# Nanobody mutations against a bacterial thioredoxin-like fold protein

The target was a bacterial thioredoxin-like fold domain-containing protein.

Target sequence: MKILVMGPGCPKCEQAEKTVRDAVAEAGIAADIEKVKDFQEIAKYGVFSTPAVVIDGEVKVVGKAPSKKDVLGWLK

Starting nanobody, numbered sequentially along the chain: QVQLQESGGGLVQPGSSLRLSCAASGFTDDDDPMHWVRQAPGKGPEWVSVIMDDGDYTNYATSVKGRFSISRDNPSKTLYLQMNSLRPEDSAVYYCARPDPENRKDQKNPLELGYRGQGTQVTVSS

Predicted structure:
Amino acid sequence: MKILVMGPGCPKCEQAEKTVRDAVAEAGIAADIEKVKDFQEIAKYGVFSTPAVVIDGEVKVVGKAPSKKDVLGWLK
Amino acid sequence: QVQLQESGGGLVQPGSSLRLSCAASGFTDDDDPMHWVRQAPGKGPEWVSVIMDDGDYTNYATSVKGRFSISRDNPSKTLYLQMNSLRPEDSAVYYCARPDPENRKDQKNPLELGYRGQGTQVTVSS
Repeated sequence: MKILVMGPGCPKCEQAEKTVRDAVAEAGIAADIEKVKDFQEIAKYGVFSTPAVVIDGEVKVVGKAPSKKDVLGWLK
Repeated sequence: QVQLQESGGGLVQPGSSLRLSCAASGFTDDDDPMHWVRQAPGKGPEWVSVIMDDGDYTNYATSVKGRFSISRDNPSKTLYLQMNSLRPEDSAVYYCARPDPENRKDQKNPLELGYRGQGTQVTVSS
């Protein structure tokens, strides 16, 4: 499972990354979590507002940090 | 009530410069990033540039980096794109755009990400 956390370093982008990492740890799954800061790459996913979370190529949230409940739901 | 209006396009020769403007009105805050997007005849839309709400972060598509410069003036609510060293492949309709994260659709198309203007035509031809 590949998880991308997208954003050019805003405070909400850091919150989104922490929430994703906390949820993955709680779920006990193996996931590759990568932060994407370069808007050239972010735009290739059709993402134009940050933070964003992409799981296995699918955009899950754009423009806000997700809750841990949201992320846990996506990991199932 | 929300409006974006692009201007400053024209017919120019290769190597010329143009400055595009985008007047924004009706927005209640300035927290969202602003983008330039272009669409050439017979091609899909292409993301060109982004500027964050405070102007601290800018980025550009590889095809224009080093030649184009995005800026904004928050008091006048105006977004700019300075285009230098124009090439025939830069010919397109240029749109300014602002995302609406609350009304997002499936957005592989940057022209449908939220709000945009009518566009301004740039033609680079010898």

All structures and binding outcomes here were predicted by computation, and none was measured.

## H35V

Binder H35, in CDR1, lay against target F39 and F48 and hydrogen-bonded to the F48 backbone. The H35V mutant's predicted binding was far weaker than that of the starting design. It had no reliable pose, probably because valine is shorter and its side chain cannot form that hydrogen bond.

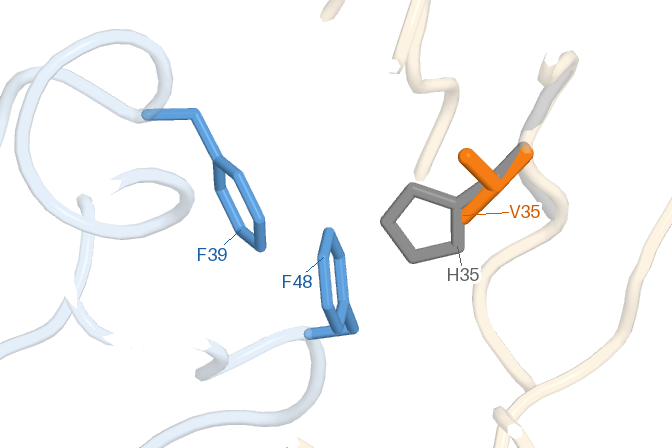
H35V laid onto the earlier design's pose, with the old side chain gray, the new one orange, and target F39 and F48 blue. Throughout, dashed lines are the polar contacts of just the one model drawn; some don't hold up in repeat predictions, and the text doesn't count them.

## H35M

Methionine replaced the same histidine beside target F39 and F48. Taken alone, H35M was expected to bind far less tightly than the starting design. Its placement was uncertain, suggesting that a longer, flexible nonpolar chain could not stand in for the polar ring either.

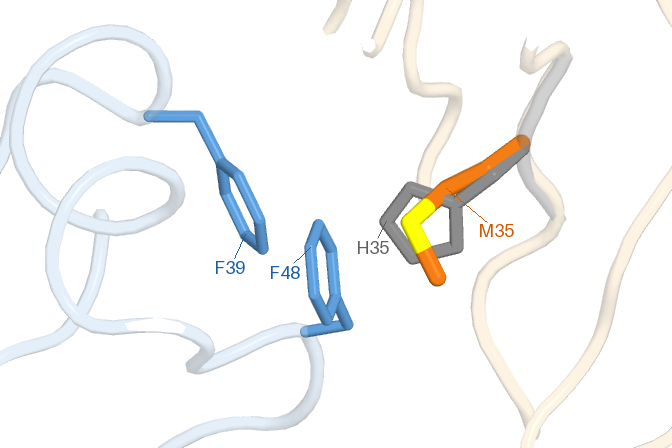
H35M laid onto the earlier design's pose, beside target F39 and F48.

## Y57D

Binder Y57, in CDR2, rested against target P8 and F39 and hydrogen-bonded to the backbone of target K37 and F39. The main prediction for Y57D was a greatly weakened interaction. No dependable pose emerged. Aspartate likely lacked both the ring surface and the reach for those contacts, and its charge may have repelled target D38.

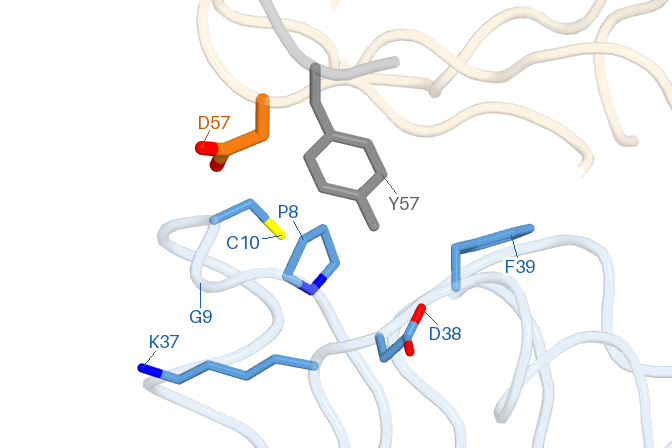
Y57D with target P8, K37, D38 and F39.

## M52N

Binder M52, in CDR2, only grazed target T50. With M52N included, the binder was predicted to fall far short of the starting design. The mutant could not be placed reliably. So faint an original contact did not explain the loss, though methionine may have supported neighbouring binder side chains.

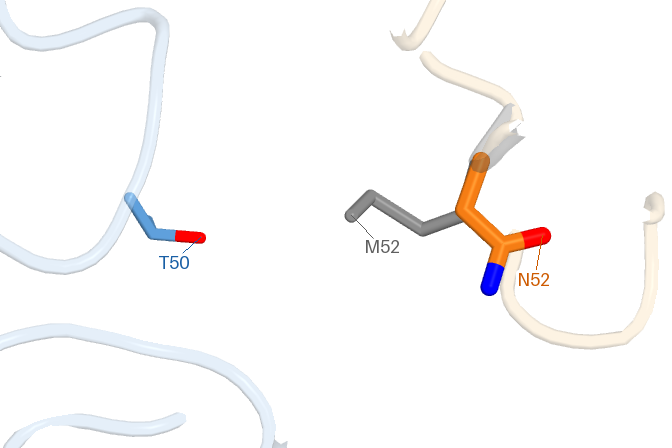
M52N laid onto the earlier design's pose, near target T50.

## P101Y

Binder P101, in CDR3, made light contact with target S49, V62 and G63. Modelling P101Y suggested much poorer binding. The complex was left uncertain. Proline restricts the backbone and may have held the loop in shape, or tyrosine may have been too large for the space.

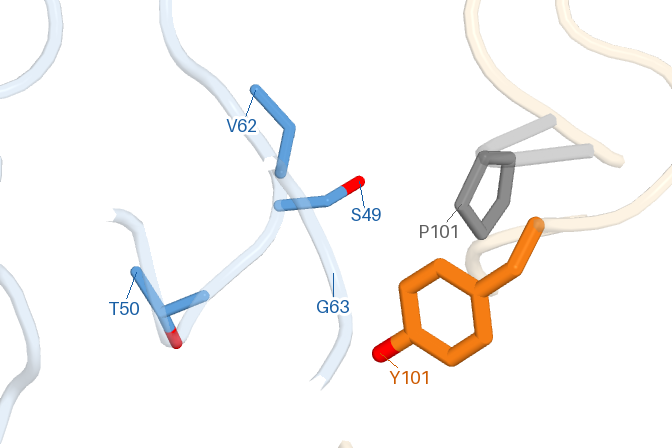
P101Y with target S49, T50, V62 and G63.

## Q107L

Binder Q107, in CDR3, brushed target G46 and F48. Q107L kept predicted affinity about unchanged and was not carried forward. Leucine skimmed target Y45, G46, V47 and F48, apparently without burying enough of its nonpolar surface to matter.

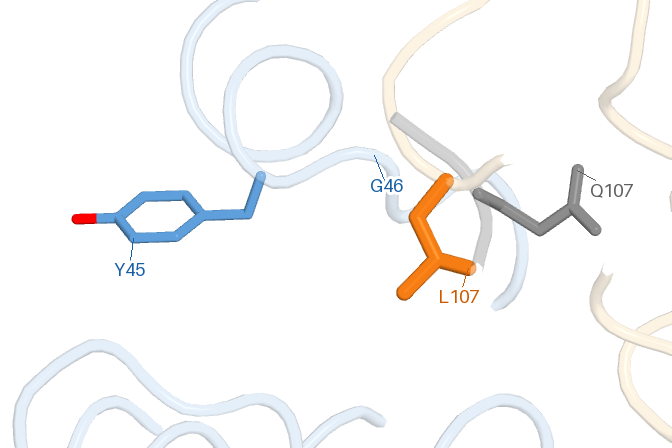
Q107L with target Y45 and G46.

## Q107N

Asparagine shortened the same glutamine, which had sat loosely by target G46 and F48. This mutant's computed binding was on par with that of the starting design, which remained the best so far. N107 kept only a faint contact with target G46, suggesting that the original amide had contributed little.

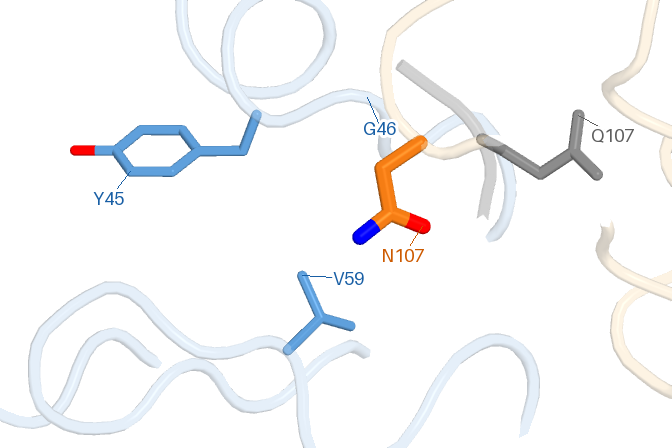
Q107N with target Y45, G46 and V59.

## H35L

Leucine replaced the binder histidine that contacted target F39 and F48 and bonded to the F48 backbone. On its own, H35L was expected to bind less tightly than the starting design. It gave no trustworthy pose, so contacts could not explain why it cost less than valine or methionine. All three lacked histidine's hydrogen-bonding ability, a plausible common cause of their losses.

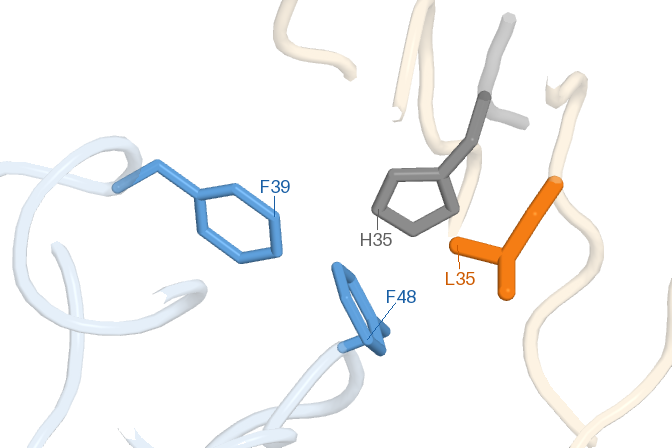
H35L with target F39 and F48.

## P99E

Binder P99, in CDR3, sat against target F48 and S49. The key point about P99E was that it sharply weakened the modelled interaction. No clear binding arrangement was found. Placing a charge against a phenyl ring was probably costly, and the loop may also have missed proline's rigidity.

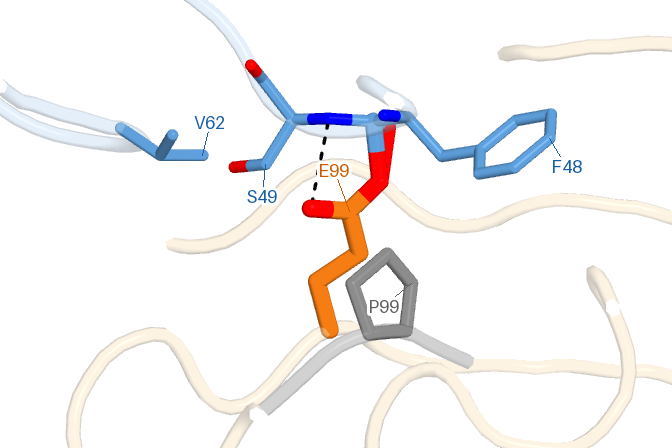
P99E with target F48, S49 and V62.

## R104Q

Binder R104, in CDR3, hydrogen-bonded to the backbone of target G46 and leaned on target V62. With R104Q, the binder was predicted to track the starting design closely, and the mutation was not kept. Glutamine only grazed V62, and binder P99 lost its contact with target S49. Those interactions seemed dispensable in this design.

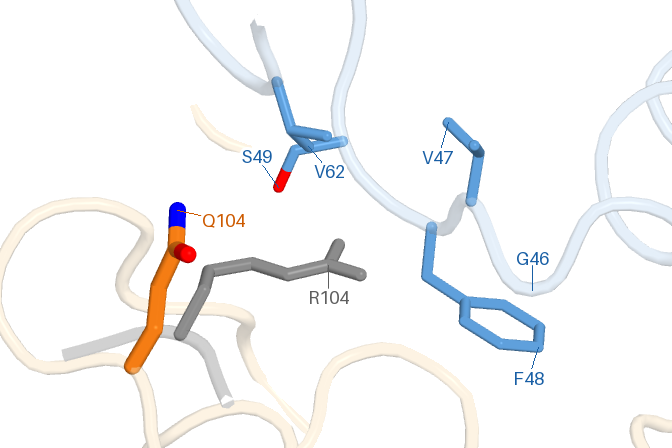
R104Q with target G46, S49 and V62.

## R104S

Serine removed most of the binder side chain that had reached target G46 and V62. Evaluating R104S suggested essentially unchanged binding in the model, so the starting design stayed the best so far. S104 made no persistent target contact, further evidence that the arginine added little net benefit.

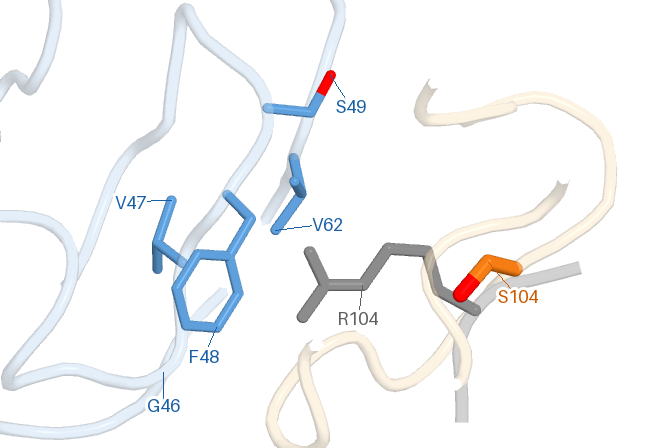
R104S with target G46, F48 and V62.

## Q107F

Phenylalanine replaced the binder glutamine that lightly touched target G46 and F48. The mutant's predicted binding was stronger than the starting design's, making it the best design so far.

The backbone of F107 now hydrogen-bonded to the backbone of target G46. Binder R104 gained contact with target G63 and a hydrogen bond to its backbone, while binder D106 settled against target V59. Since these gains involved the main chain and neighbouring residues, the ring probably helped by seating CDR3 differently, which leucine and asparagine had apparently not done.

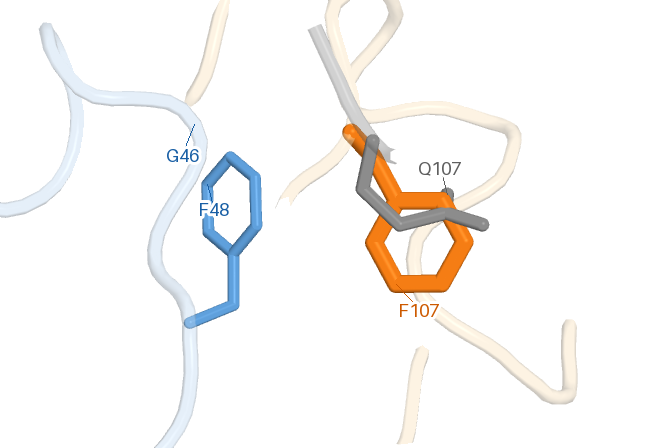
Q107F with target G46 and F48.

## N59W

In the Q107F design, binder N59 in CDR2 hydrogen-bonded to target D38. As the only further change, N59W was expected to make binding far weaker than in the best design so far. The mutant had no credible pose. Tryptophan likely broke the polar contact and crowded a site suited to a small amide.

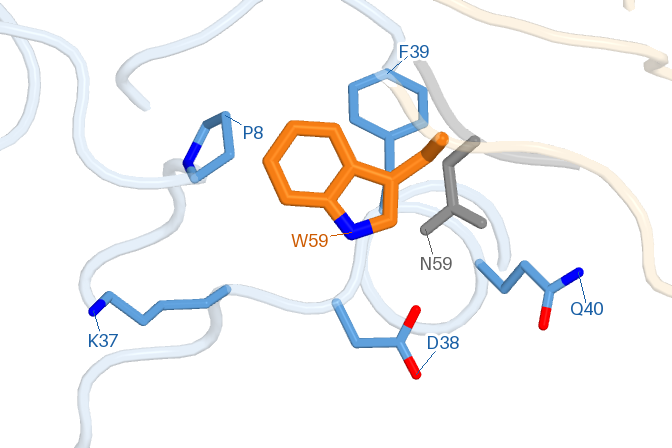
N59W with target D38, F39 and Q40.

## K105Y

Binder K105, in CDR3, had only glancing contact with target G46 and V62. The prediction for K105Y was a much weaker interaction than that of the Q107F design. Its position on the target was unresolved. The old contacts did not account for this, although a bulky ring might have disturbed the loop.

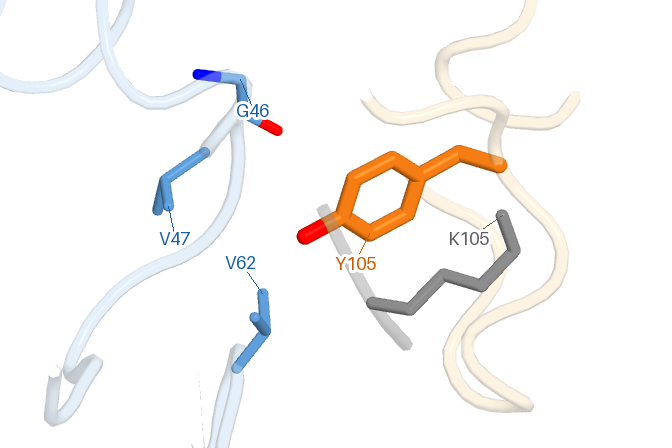
K105Y laid onto the earlier design's pose, near target G46, V47 and V62.

## L113M

Binder L113, in CDR3, rested on target F48. With L113M included, the binder was predicted to outbind the Q107F design, and Q107F+L113M became the best design so far. Methionine touched the same target residue, so no new partner explained the gain. Its unbranched, flexible chain and polarizable sulfur may have fitted the aromatic ring better.

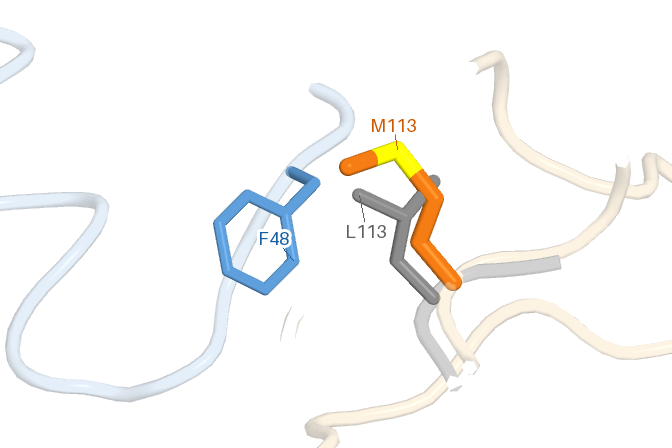
L113M with target F48.

## P33R

Binder P33, in CDR1, lay against target S49. Modelling P33R suggested far poorer binding than that of Q107F+L113M. No reliable complex resulted. A long, charged arginine probably did not fit where the compact proline had sat, and it may have loosened CDR1.

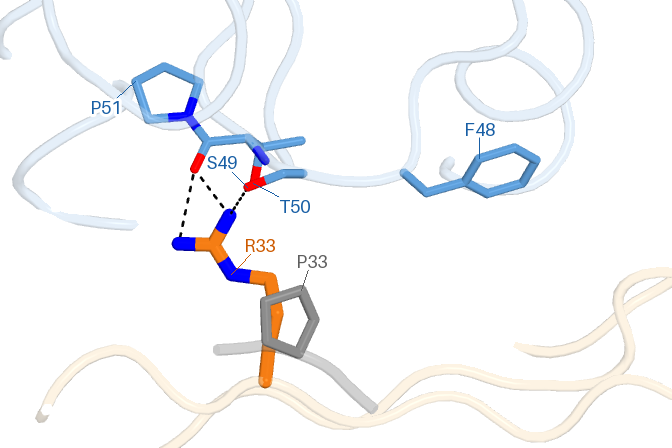
P33R with target F48, S49, T50 and P51.

## F107V

Binder F107 held target G46 through a hydrogen bond between their backbones. F107V raised predicted affinity over Q107F+L113M and was carried forward with M113.

Valine kept the backbone bond and added contact with target F48, although binder R104 lost its hydrogen bond to target G63. A compact, β-branched side chain may have steadied the loop while fitting against the ring. Nonpolar character alone seemed insufficient, since leucine had made little difference here, albeit in the starting design.

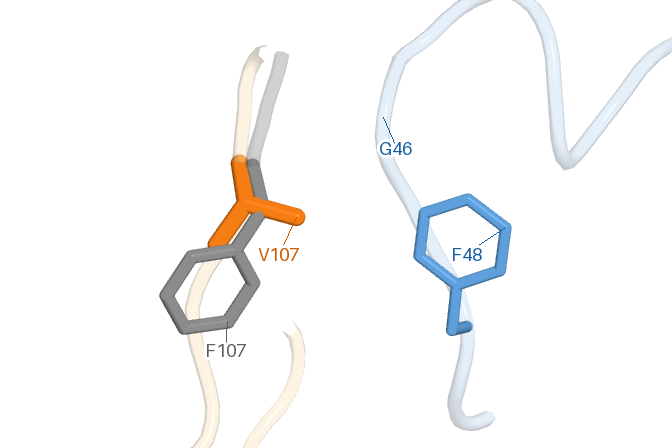
F107V with target G46 and F48.

## M113I

Binder M113 lay against target F48. M113I lowered predicted affinity relative to the best design so far, so methionine stayed. Isoleucine still touched F48, but binder P99 lost its contact with that residue. Branching may have disrupted the shared fit around the ring, consistent with methionine also outperforming leucine.

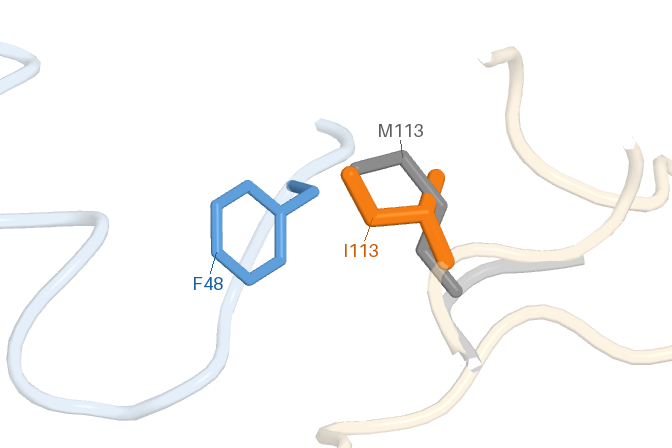
M113I with target F48.

## The best design and what the target favored

The best design overall was Q107V+L113M, with a confidently modelled interface and far better predicted binding than the start.

Final sequence: QVQLQESGGGLVQPGSSLRLSCAASGFTDDDDPMHWVRQAPGKGPEWVSVIMDDGDYTNYATSVKGRFSISRDNPSKTLYLQMNSLRPEDSAVYYCARPDPENRKDVKNPLEMGYRGQGTQVTVSS

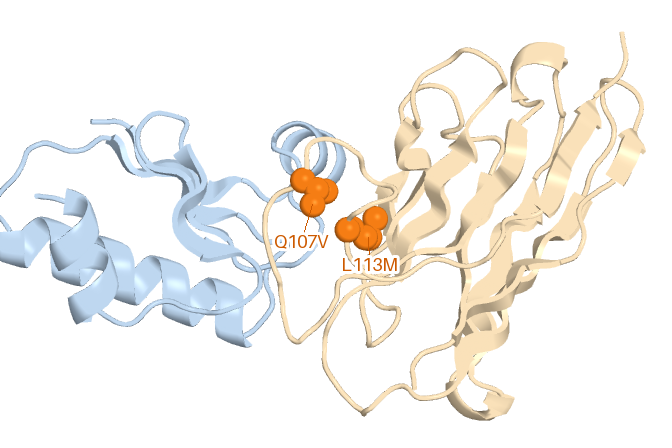
The whole final complex, with the target pale blue, the binder pale orange and the Q107V+L113M side chains as orange spheres.

The predictions favored a binder that closely surrounded two target aromatics, F39 and F48. Binder H35 and framework W47 contacted both. Binder V50 and Y57 also covered F39, while binder P99, V107, P110 and M113 gathered around F48. There the preferred side chains were a small, branched valine at 107, with its backbone bonded to target G46, and a flexible methionine at 113.

The predictions also favored keeping the binder's hydrogen-bonding side chains: histidine at 35 and tyrosine at 57 for the target backbone, and a small amide at 59 for target D38. In the final model, binder Y60 and T62 bonded to target Q40, binder D32 bonded to target S49, and binder D31 formed a salt bridge with target K12, but no mutant tested these positions. Binder position 104 tolerated smaller polar residues in the starting design.

The binder changes that the predictions disfavored were aliphatic residues at 35, aspartate at 57, tryptophan at 59, branched chains at 113, and charged or bulky replacements for P33, P99 and P101. They also favored keeping binder M52 and K105, whose slight target contacts had given little warning of the cost of replacing them.